Interviewer: What is the target?

Designer: A protein N-acetyltransferase of the RimJ/RimL family, from Arachidicoccus. The binder is a nanobody. Every structure and outcome here is a model's prediction, plausible but unverified by measurement.

Interviewer: The target sequence is: MAASIPFILVPFGQGDYADFRLLTQSDRVMEMITGSALSEAESKVHFEKVLQQNSIAPGFGNFKIINEQNQEFIGLAKLVLETADDKEVEIGFMLTESYQGKGIATEATRRLLETAGAQKTLTRVKAILDPQNKASRKILVGAGFVSEFVGEIDGLPGEVMSLLL

The starting nanobody is: QVQLQESGGGLVQAGSSLRLACAATGSNFKFNFMGWYRQAPGKQRGMVAIIDDDGITDYADSVKGRFTISRDNAKNTVYLQMNSLKPEDTATYYCHASTNSLFPPIARGYSYWGQGTQVTVSS

Co-folded model of the target and the binder:
Amino acid sequence: MAASIPFILVPFGQGDYADFRLLTQSDRVMEMITGSALSEAESKVHFEKVLQQNSIAPGFGNFKIINEQNQEFIGLAKLVLETADDKEVEIGFMLTESYQGKGIATEATRRLLETAGAQKTLTRVKAILDPQNKASRKILVGAGFVSEFVGEIDGLPGEVMSLLL
Amino acid sequence: QVQLQESGGGLVQAGSSLRLACAATGSNFKFNFMGWYRQAPGKQRGMVAIIDDDGITDYADSVKGRFTISRDNAKNTVYLQMNSLKPEDTATYYCHASTNSLFPPIARGYSYWGQGTQVTVSS
């Protein structure tokens, strides 16, 4: 049983690149996502996508995870639509190394699933991950996700897990 | 095997234009980033321009307004249009491609470099 660190979810804004860079500059954080840290140029381009995703629909997009006690940046959690009229949404998370293994992603997932369930037009939540990402799979299975597909996605090993709403 | 083949380099006069191309062959990978880097005599290799699969770009300050990166996703090919060339643009230009992506975060990242093509700009 892990003690819960109090945190809040706050949408990323234009002034939050330095927080985002804390994730993307770390080989350890990015190991199960891209294999290694992003370059500064790659990180800047991805941050533009983070902001664009927040404009699709209110309450959806990419969120900072902030330690409520000390205001420290913990990581990113996402609940992302490709278009405003999609019937499915993608969930995901990335935590700084010092905040991993403390139950934060599990609780962030629970909160984001409540948000998705309250949106009556949504029918499922999906997660896309490297099949070797055992930590994320454990969190998703614990939240009721099942594996839907394991194979190649864009020519690379990938897995889609889903939860019906 | 993945190969990046650059073309379009050469010797030109200041003020001229060149267009570099780089085709990625030998893979089923979607390359989320493609780009151009250069290494001038006495300097370290540095980013010139990058472009993602949605067309979002970043440029080194020294080339903004003069160079334009573009890509053809169906051909896995990236281009660099270099206008108003200056002697300080003289360098070996390297194509780079990577699968790095947060959207979606699918796989271990791969990145590849081309062999390089020489661009020489005389005054």

Numbering each chain sequentially, where is the site?

Designer: It takes in a helical face of the target carrying Glu42, Val45, His46 and Lys49, a loop around Thr34, and a greasy patch of Ile128, Ile153 and Leu156. The nanobody's CDR2 lies along the helix, while CDR1 and CDR3 reach both helix and patch. Each trial is compared with the template, the best design so far.

Interviewer: The first trial changes the binder's Asp52 to Asn in CDR2 and Asn100 to Met in CDR3. Where does it land relative to the template?

Designer: On par, by prediction, so the template stays. Asn52 still touches the target's Val45 but loses the salt bridge to Lys49, as does the binder's Asp53. Met100 keeps the target's Thr34 and Leu38 but gives up the hydrogen bond to Glu42. Either these bonds matter little or the changes offset each other.

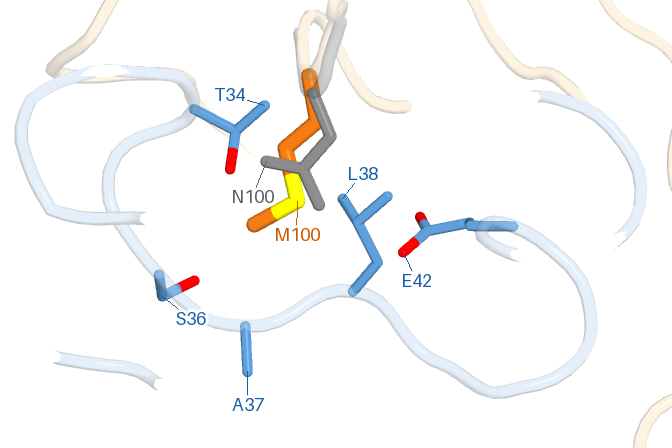
Asn100 to Met near the target's Thr34, Leu38 and Glu42, with the old side chain gray, the new one orange and target residues blue. These views use one predicted model apiece and draw its polar contacts as dashes; the discussion ignores those that don't recur across predictions.

Interviewer: Do Phe33 to Trp in CDR1 and Leu102 to Lys in CDR3 make the binder stick better?

Designer: No, predicted binding is far worse, with no reliable placement of the nanobody. In the template, Phe33 rests on the target's Glu42, Val45 and His46, and Leu102 nestles against Phe20, His46 and Met94. Extra bulk on the helix or a charge in that greasy pocket could be responsible.

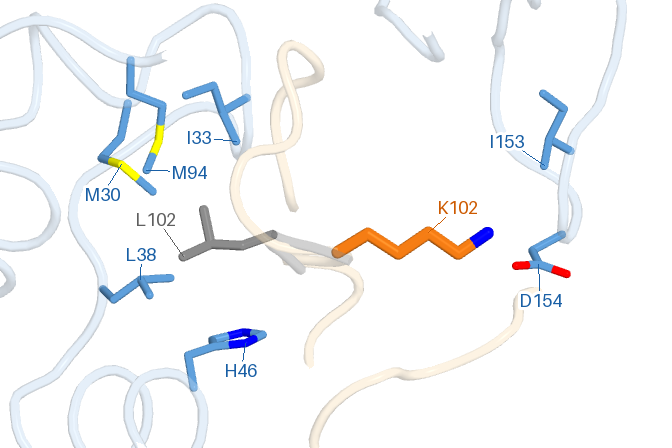
Leu102 to Lys, overlaid on the earlier design's pose, near the target's Ile33, His46 and Met94.

Interviewer: Give me a call on Asn100 to His with Leu102 to Phe: keep, cut or indifferent?

Designer: Cut; modelled binding worsens. His100 retains only the target's Leu38. Phe102 reaches further, adding the target's Met30, Ile33 and Leu76, but the binder's Phe103 comes away from His46. More contacts need not mean a better fit, though either change could be at fault.

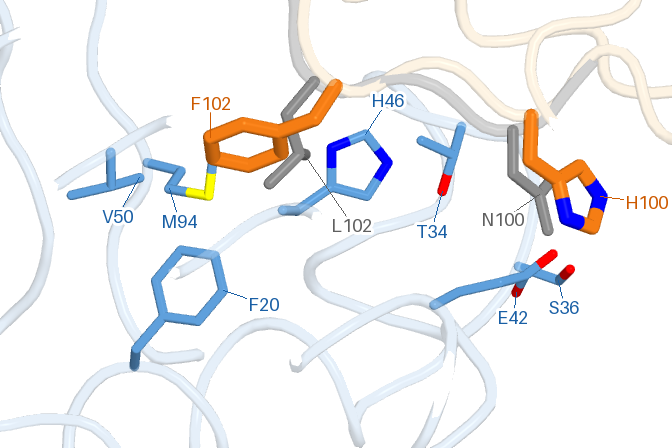
Leu102 to Phe and Asn100 to His, with the target's Phe20, Glu42, His46 and Met94.

Interviewer: With Leu102 to Arg and Ile106 to Leu, both in CDR3, does the variant bind more tightly than the template?

Designer: No, much less tightly in the prediction, and its position is uncertain. Arginine offers a charge to the pocket leucine filled, which I suspect costs more than reshaping Ile106, a contact for the target's Ile153. The pairing prevents a firm conclusion.

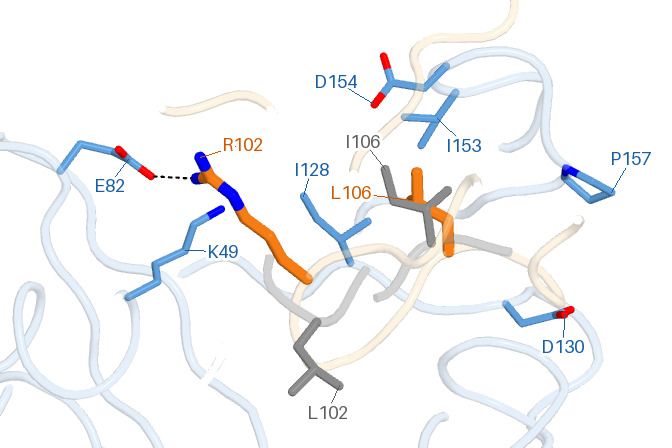
Ile106 to Leu and Leu102 to Arg, with the target's Lys49, Ile128 and Ile153.

Interviewer: Where do Ile50 to Pro in CDR2 and Gly109 to Arg in CDR3 put the design?

Designer: Far below the template, as computed. Ile50 spans the target's Ala41, Glu42 and Val45; proline keeps only Val45, and the binder's Asp52 and Asp53 lose their salt bridges to Lys49. Arg109 trades glycine's backbone bond with the target's Thr34 for hydrogen bonds to Ser36 and Ala37 and a salt bridge to Glu42. Proline may distort the strand supporting CDR2, outweighing those gains.

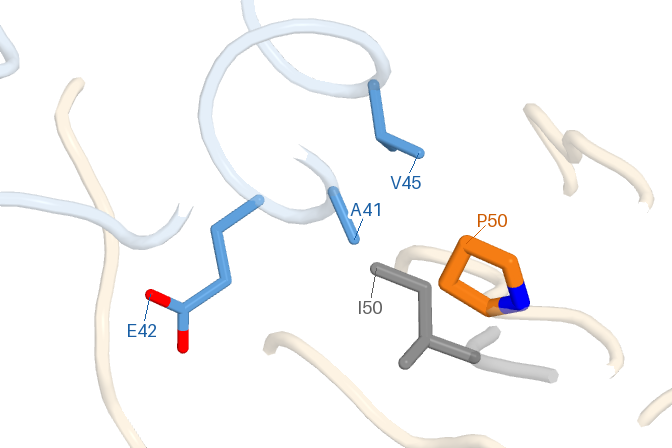
Ile50 to Pro beside the target's Ala41, Glu42 and Val45.

Interviewer: Do Ser101 to Asn and Pro104 to Tyr, in CDR3, help it stick?

Designer: Yes, predicted binding improves, and this becomes the template. Pro104 touches only the target's Ile128, whereas tyrosine also covers Ile153 and Leu156 and hydrogen-bonds to their backbone. The binder's Pro105 and Ala107 gain backbone bonds to the target's Asp130, although Lys30 loses its bonds to Asp154. Residue 101 only grazes the target either way, so the ring on the greasy patch is the likelier contributor.

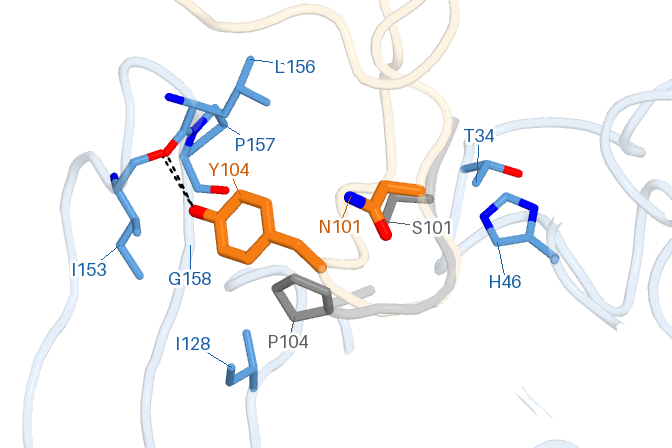
Pro104 to Tyr and Ser101 to Asn, with the target's His46, Ile128, Ile153 and Leu156.

Interviewer: Keep, cut or indifferent on Asn100 to Asp?

Designer: Cut; computed binding falls sharply. The shape is nearly identical, but a hydrogen bond to the target's Glu42 becomes a meeting of negative charges. Contact with Leu38 goes, as does the bond from the binder's Ser98 to Glu42. Repulsion is the natural inference.

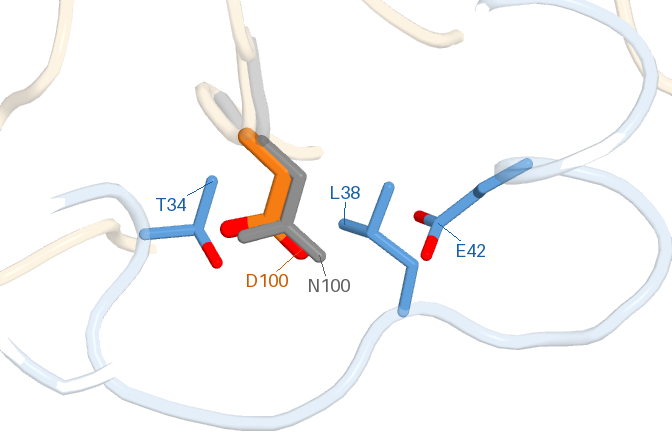
Asn100 to Asp beside the target's Thr34, Leu38 and Glu42.

Interviewer: Is binding tighter with Tyr104 to Trp and Pro105 to Trp?

Designer: No, it is expected to be far weaker. Trp104 keeps the target's Ile128 and Ile153 but loses Leu156 and tyrosine's hydrogen bonds. Trp105 extends proline's contacts to the target's Gly92, Phe93 and Leu129, while the binder's Leu102 and Phe103 lose interactions with His46. The bulky rings, or the loss of proline's stiffness, may unseat the loop.

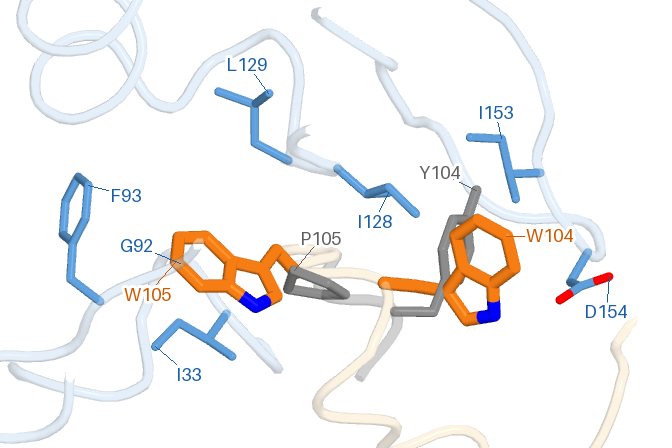
Pro105 to Trp and Tyr104 to Trp, with the target's Ile33, Phe93, Ile128 and Ile153.

Interviewer: Where does Tyr104 to Gly with Gly109 to Ser land?

Designer: Far below the template in the model. Gly104 has no lasting contact with the patch tyrosine covered, and the binder's Pro105 and Ile106 lose their hold on the target's Ile33. Residue 109 just brushes the target's Thr34 before and after, so the missing ring seems the main cost.

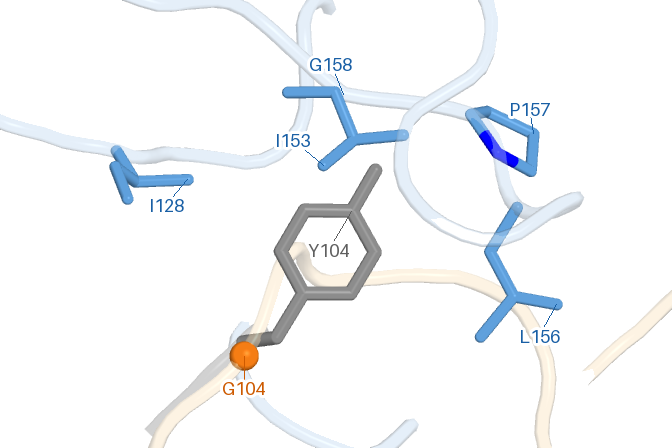
Tyr104 to Gly beside the target's Ile128, Ile153 and Leu156.

Interviewer: Does Tyr104 to Phe make it stick better?

Designer: No, predicted binding stays roughly where it is, and tyrosine remains. Phenylalanine still lies on the target's Ile128 and Ile153, without the Leu156 contact or the hydrogen bonds. That suggests the ring matters more than its hydroxyl.

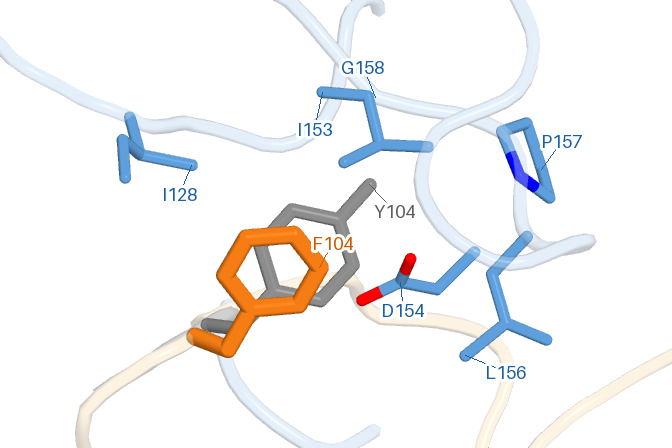
Tyr104 to Phe beside the target's Ile128, Ile153 and Leu156.

Interviewer: What is your call on Asn32 to His in CDR1 with Gly109 to Ser?

Designer: Keep; modelled binding improves, giving a new template. Ser109 forms a backbone hydrogen bond with the target's Thr34, which glycine only skims in the previous template. Asn32 grazes the target's His46, and histidine grazes Lys49 too. Serine may steady the loop, but these small shifts don't show which change helps.

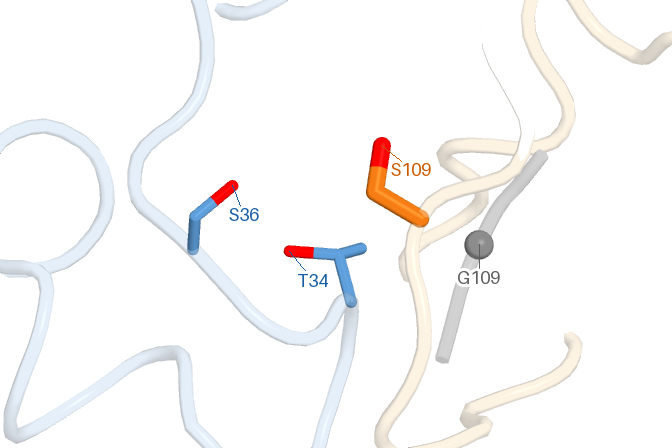
Gly109 to Ser near the target's Thr34 and Ser36.

Interviewer: Do His32 to Pro and Ile50 to Leu give tighter binding?

Designer: No, much looser, by prediction. Pro32 loses histidine's light contact with the helix, and Leu50 meets the target's Ala41 and Glu42 just as isoleucine does. The binder's Ser98 loses the target's Glu42, and Ile106 loses Pro157. The contacts hardly explain so large a drop; proline may misshape CDR1.

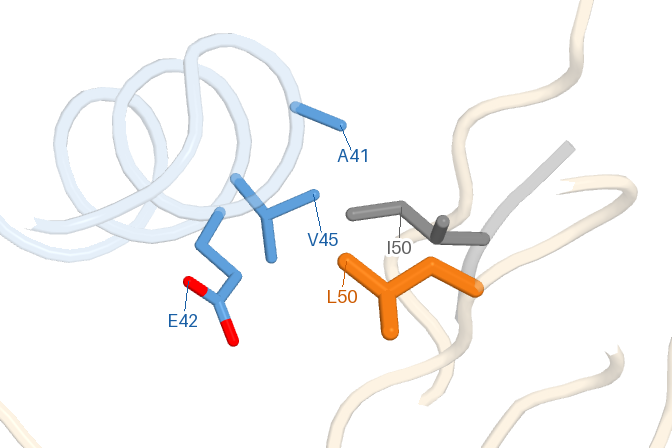
Ile50 to Leu beside the target's Ala41, Glu42 and Val45.

Interviewer: Where does Leu102 to Asp fall relative to the template?

Designer: Far below it in the prediction, with no dependable binding arrangement. Leucine fills the space by the target's Phe20 and Met94, and its backbone bonds to His46. Burying a carboxylate there would probably mean shedding water for little return.

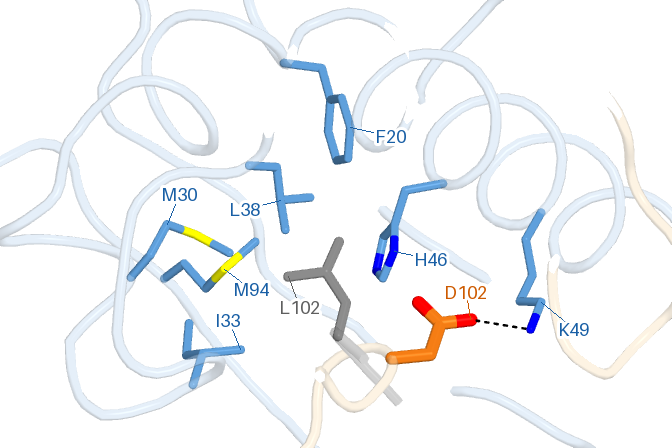
Leu102 to Asp, with the target's Phe20, His46 and Met94.

Interviewer: Would Ile50 to Tyr with Leu102 to Trp improve its grip?

Designer: No, computed binding is much worse, and the model cannot place the nanobody with confidence. Large rings replace compact side chains against the target's Ala41 and Glu42 and in its Phe20 pocket. Crowding at either spot is plausible.

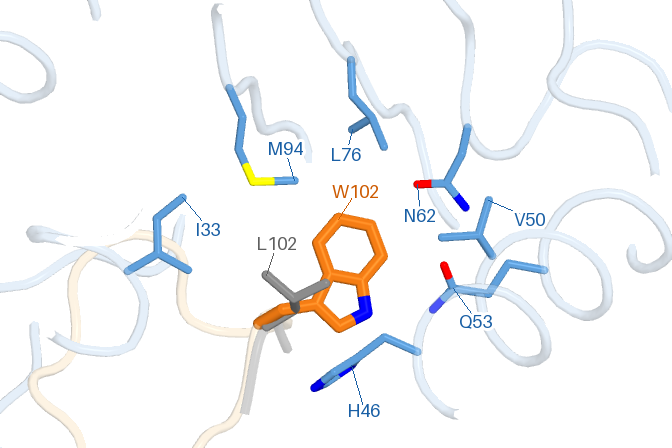
Leu102 to Trp, with the target's His46, Leu76 and Met94.

Interviewer: Asn100 to Leu: keep, cut or indifferent?

Designer: Keep; predicted binding improves, and it becomes the template. Leucine retains the target's Thr34, Leu38 and Glu42 without asparagine's hydrogen bond. The binder's Ser98 and Ser109 also lose hydrogen bonds, while Asp58 gains contact with the target's Ala41. A snug nonpolar fit seems worth more here. Methionine and histidine, in their paired trials, miss Glu42, so shape probably matters too.

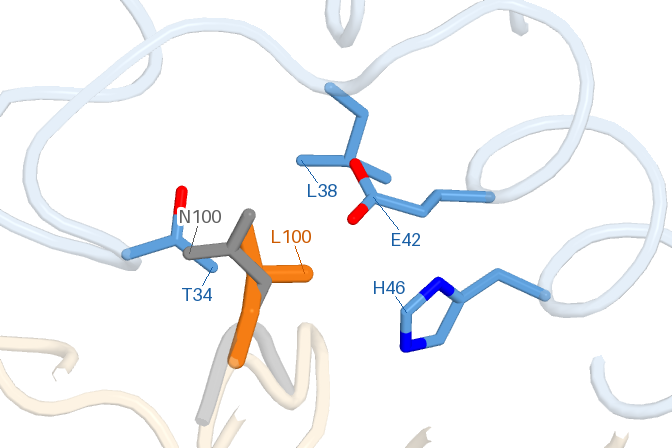
Asn100 to Leu beside the target's Thr34, Leu38 and Glu42.

Interviewer: Does Leu102 to Asn bind more tightly than the template?

Designer: No, far less tightly as modelled, without a trustworthy pose. Asparagine is uncharged and close to leucine in size, so polarity alone appears enough to spoil the fit against the target's Phe20 and Met94.

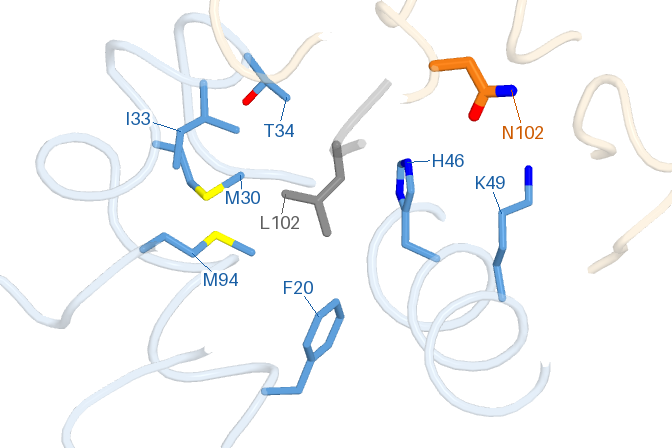
Leu102 to Asn, overlaid on the earlier design's pose, near the target's Phe20, His46 and Met94.

Interviewer: Which design comes out best overall?

Designer: The one carrying Asn32 to His, Asn100 to Leu, Ser101 to Asn, Pro104 to Tyr and Gly109 to Ser. It is predicted to bind far better than the start, with a confidently modelled interface. Its sequence is: QVQLQESGGGLVQAGSSLRLACAATGSNFKFHFMGWYRQAPGKQRGMVAIIDDDGITDYADSVKGRFTISRDNAKNTVYLQMNSLKPEDTATYYCHASTLNLFYPIARSYSYWGQGTQVTVSS

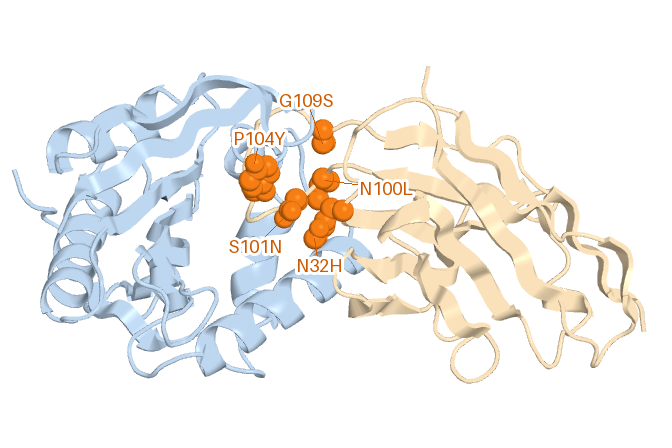
The final complex, with the target pale blue, the binder pale orange and side chains that differ from the start as orange spheres.

Interviewer: So what does this target want from a binder?

Designer: The predictions favor well-fitted nonpolar side chains in CDR3: leucine at 102 against the target's Phe20, His46 and Met94, leucine at 100 against Thr34, Leu38 and Glu42, and tyrosine or phenylalanine at 104 over Ile128 and Ile153. Backbone hydrogen bonds from the binder's Pro105, Ile106 and Ala107 support that loop. The binder's Phe33 and Ile50 cover the helix, and its aspartates at 52 to 54 pair with the target's Lys49, though not all those bridges look essential. His32 and Ser109 are favored as a pair.

The predictions argue against charged or polar residues at binder position 102 and a negative charge at 100. With less certainty, since these come from paired changes, they also discourage glycine at 104, proline at 32 or 50, and larger rings at 33, 50, 102, 104 or 105.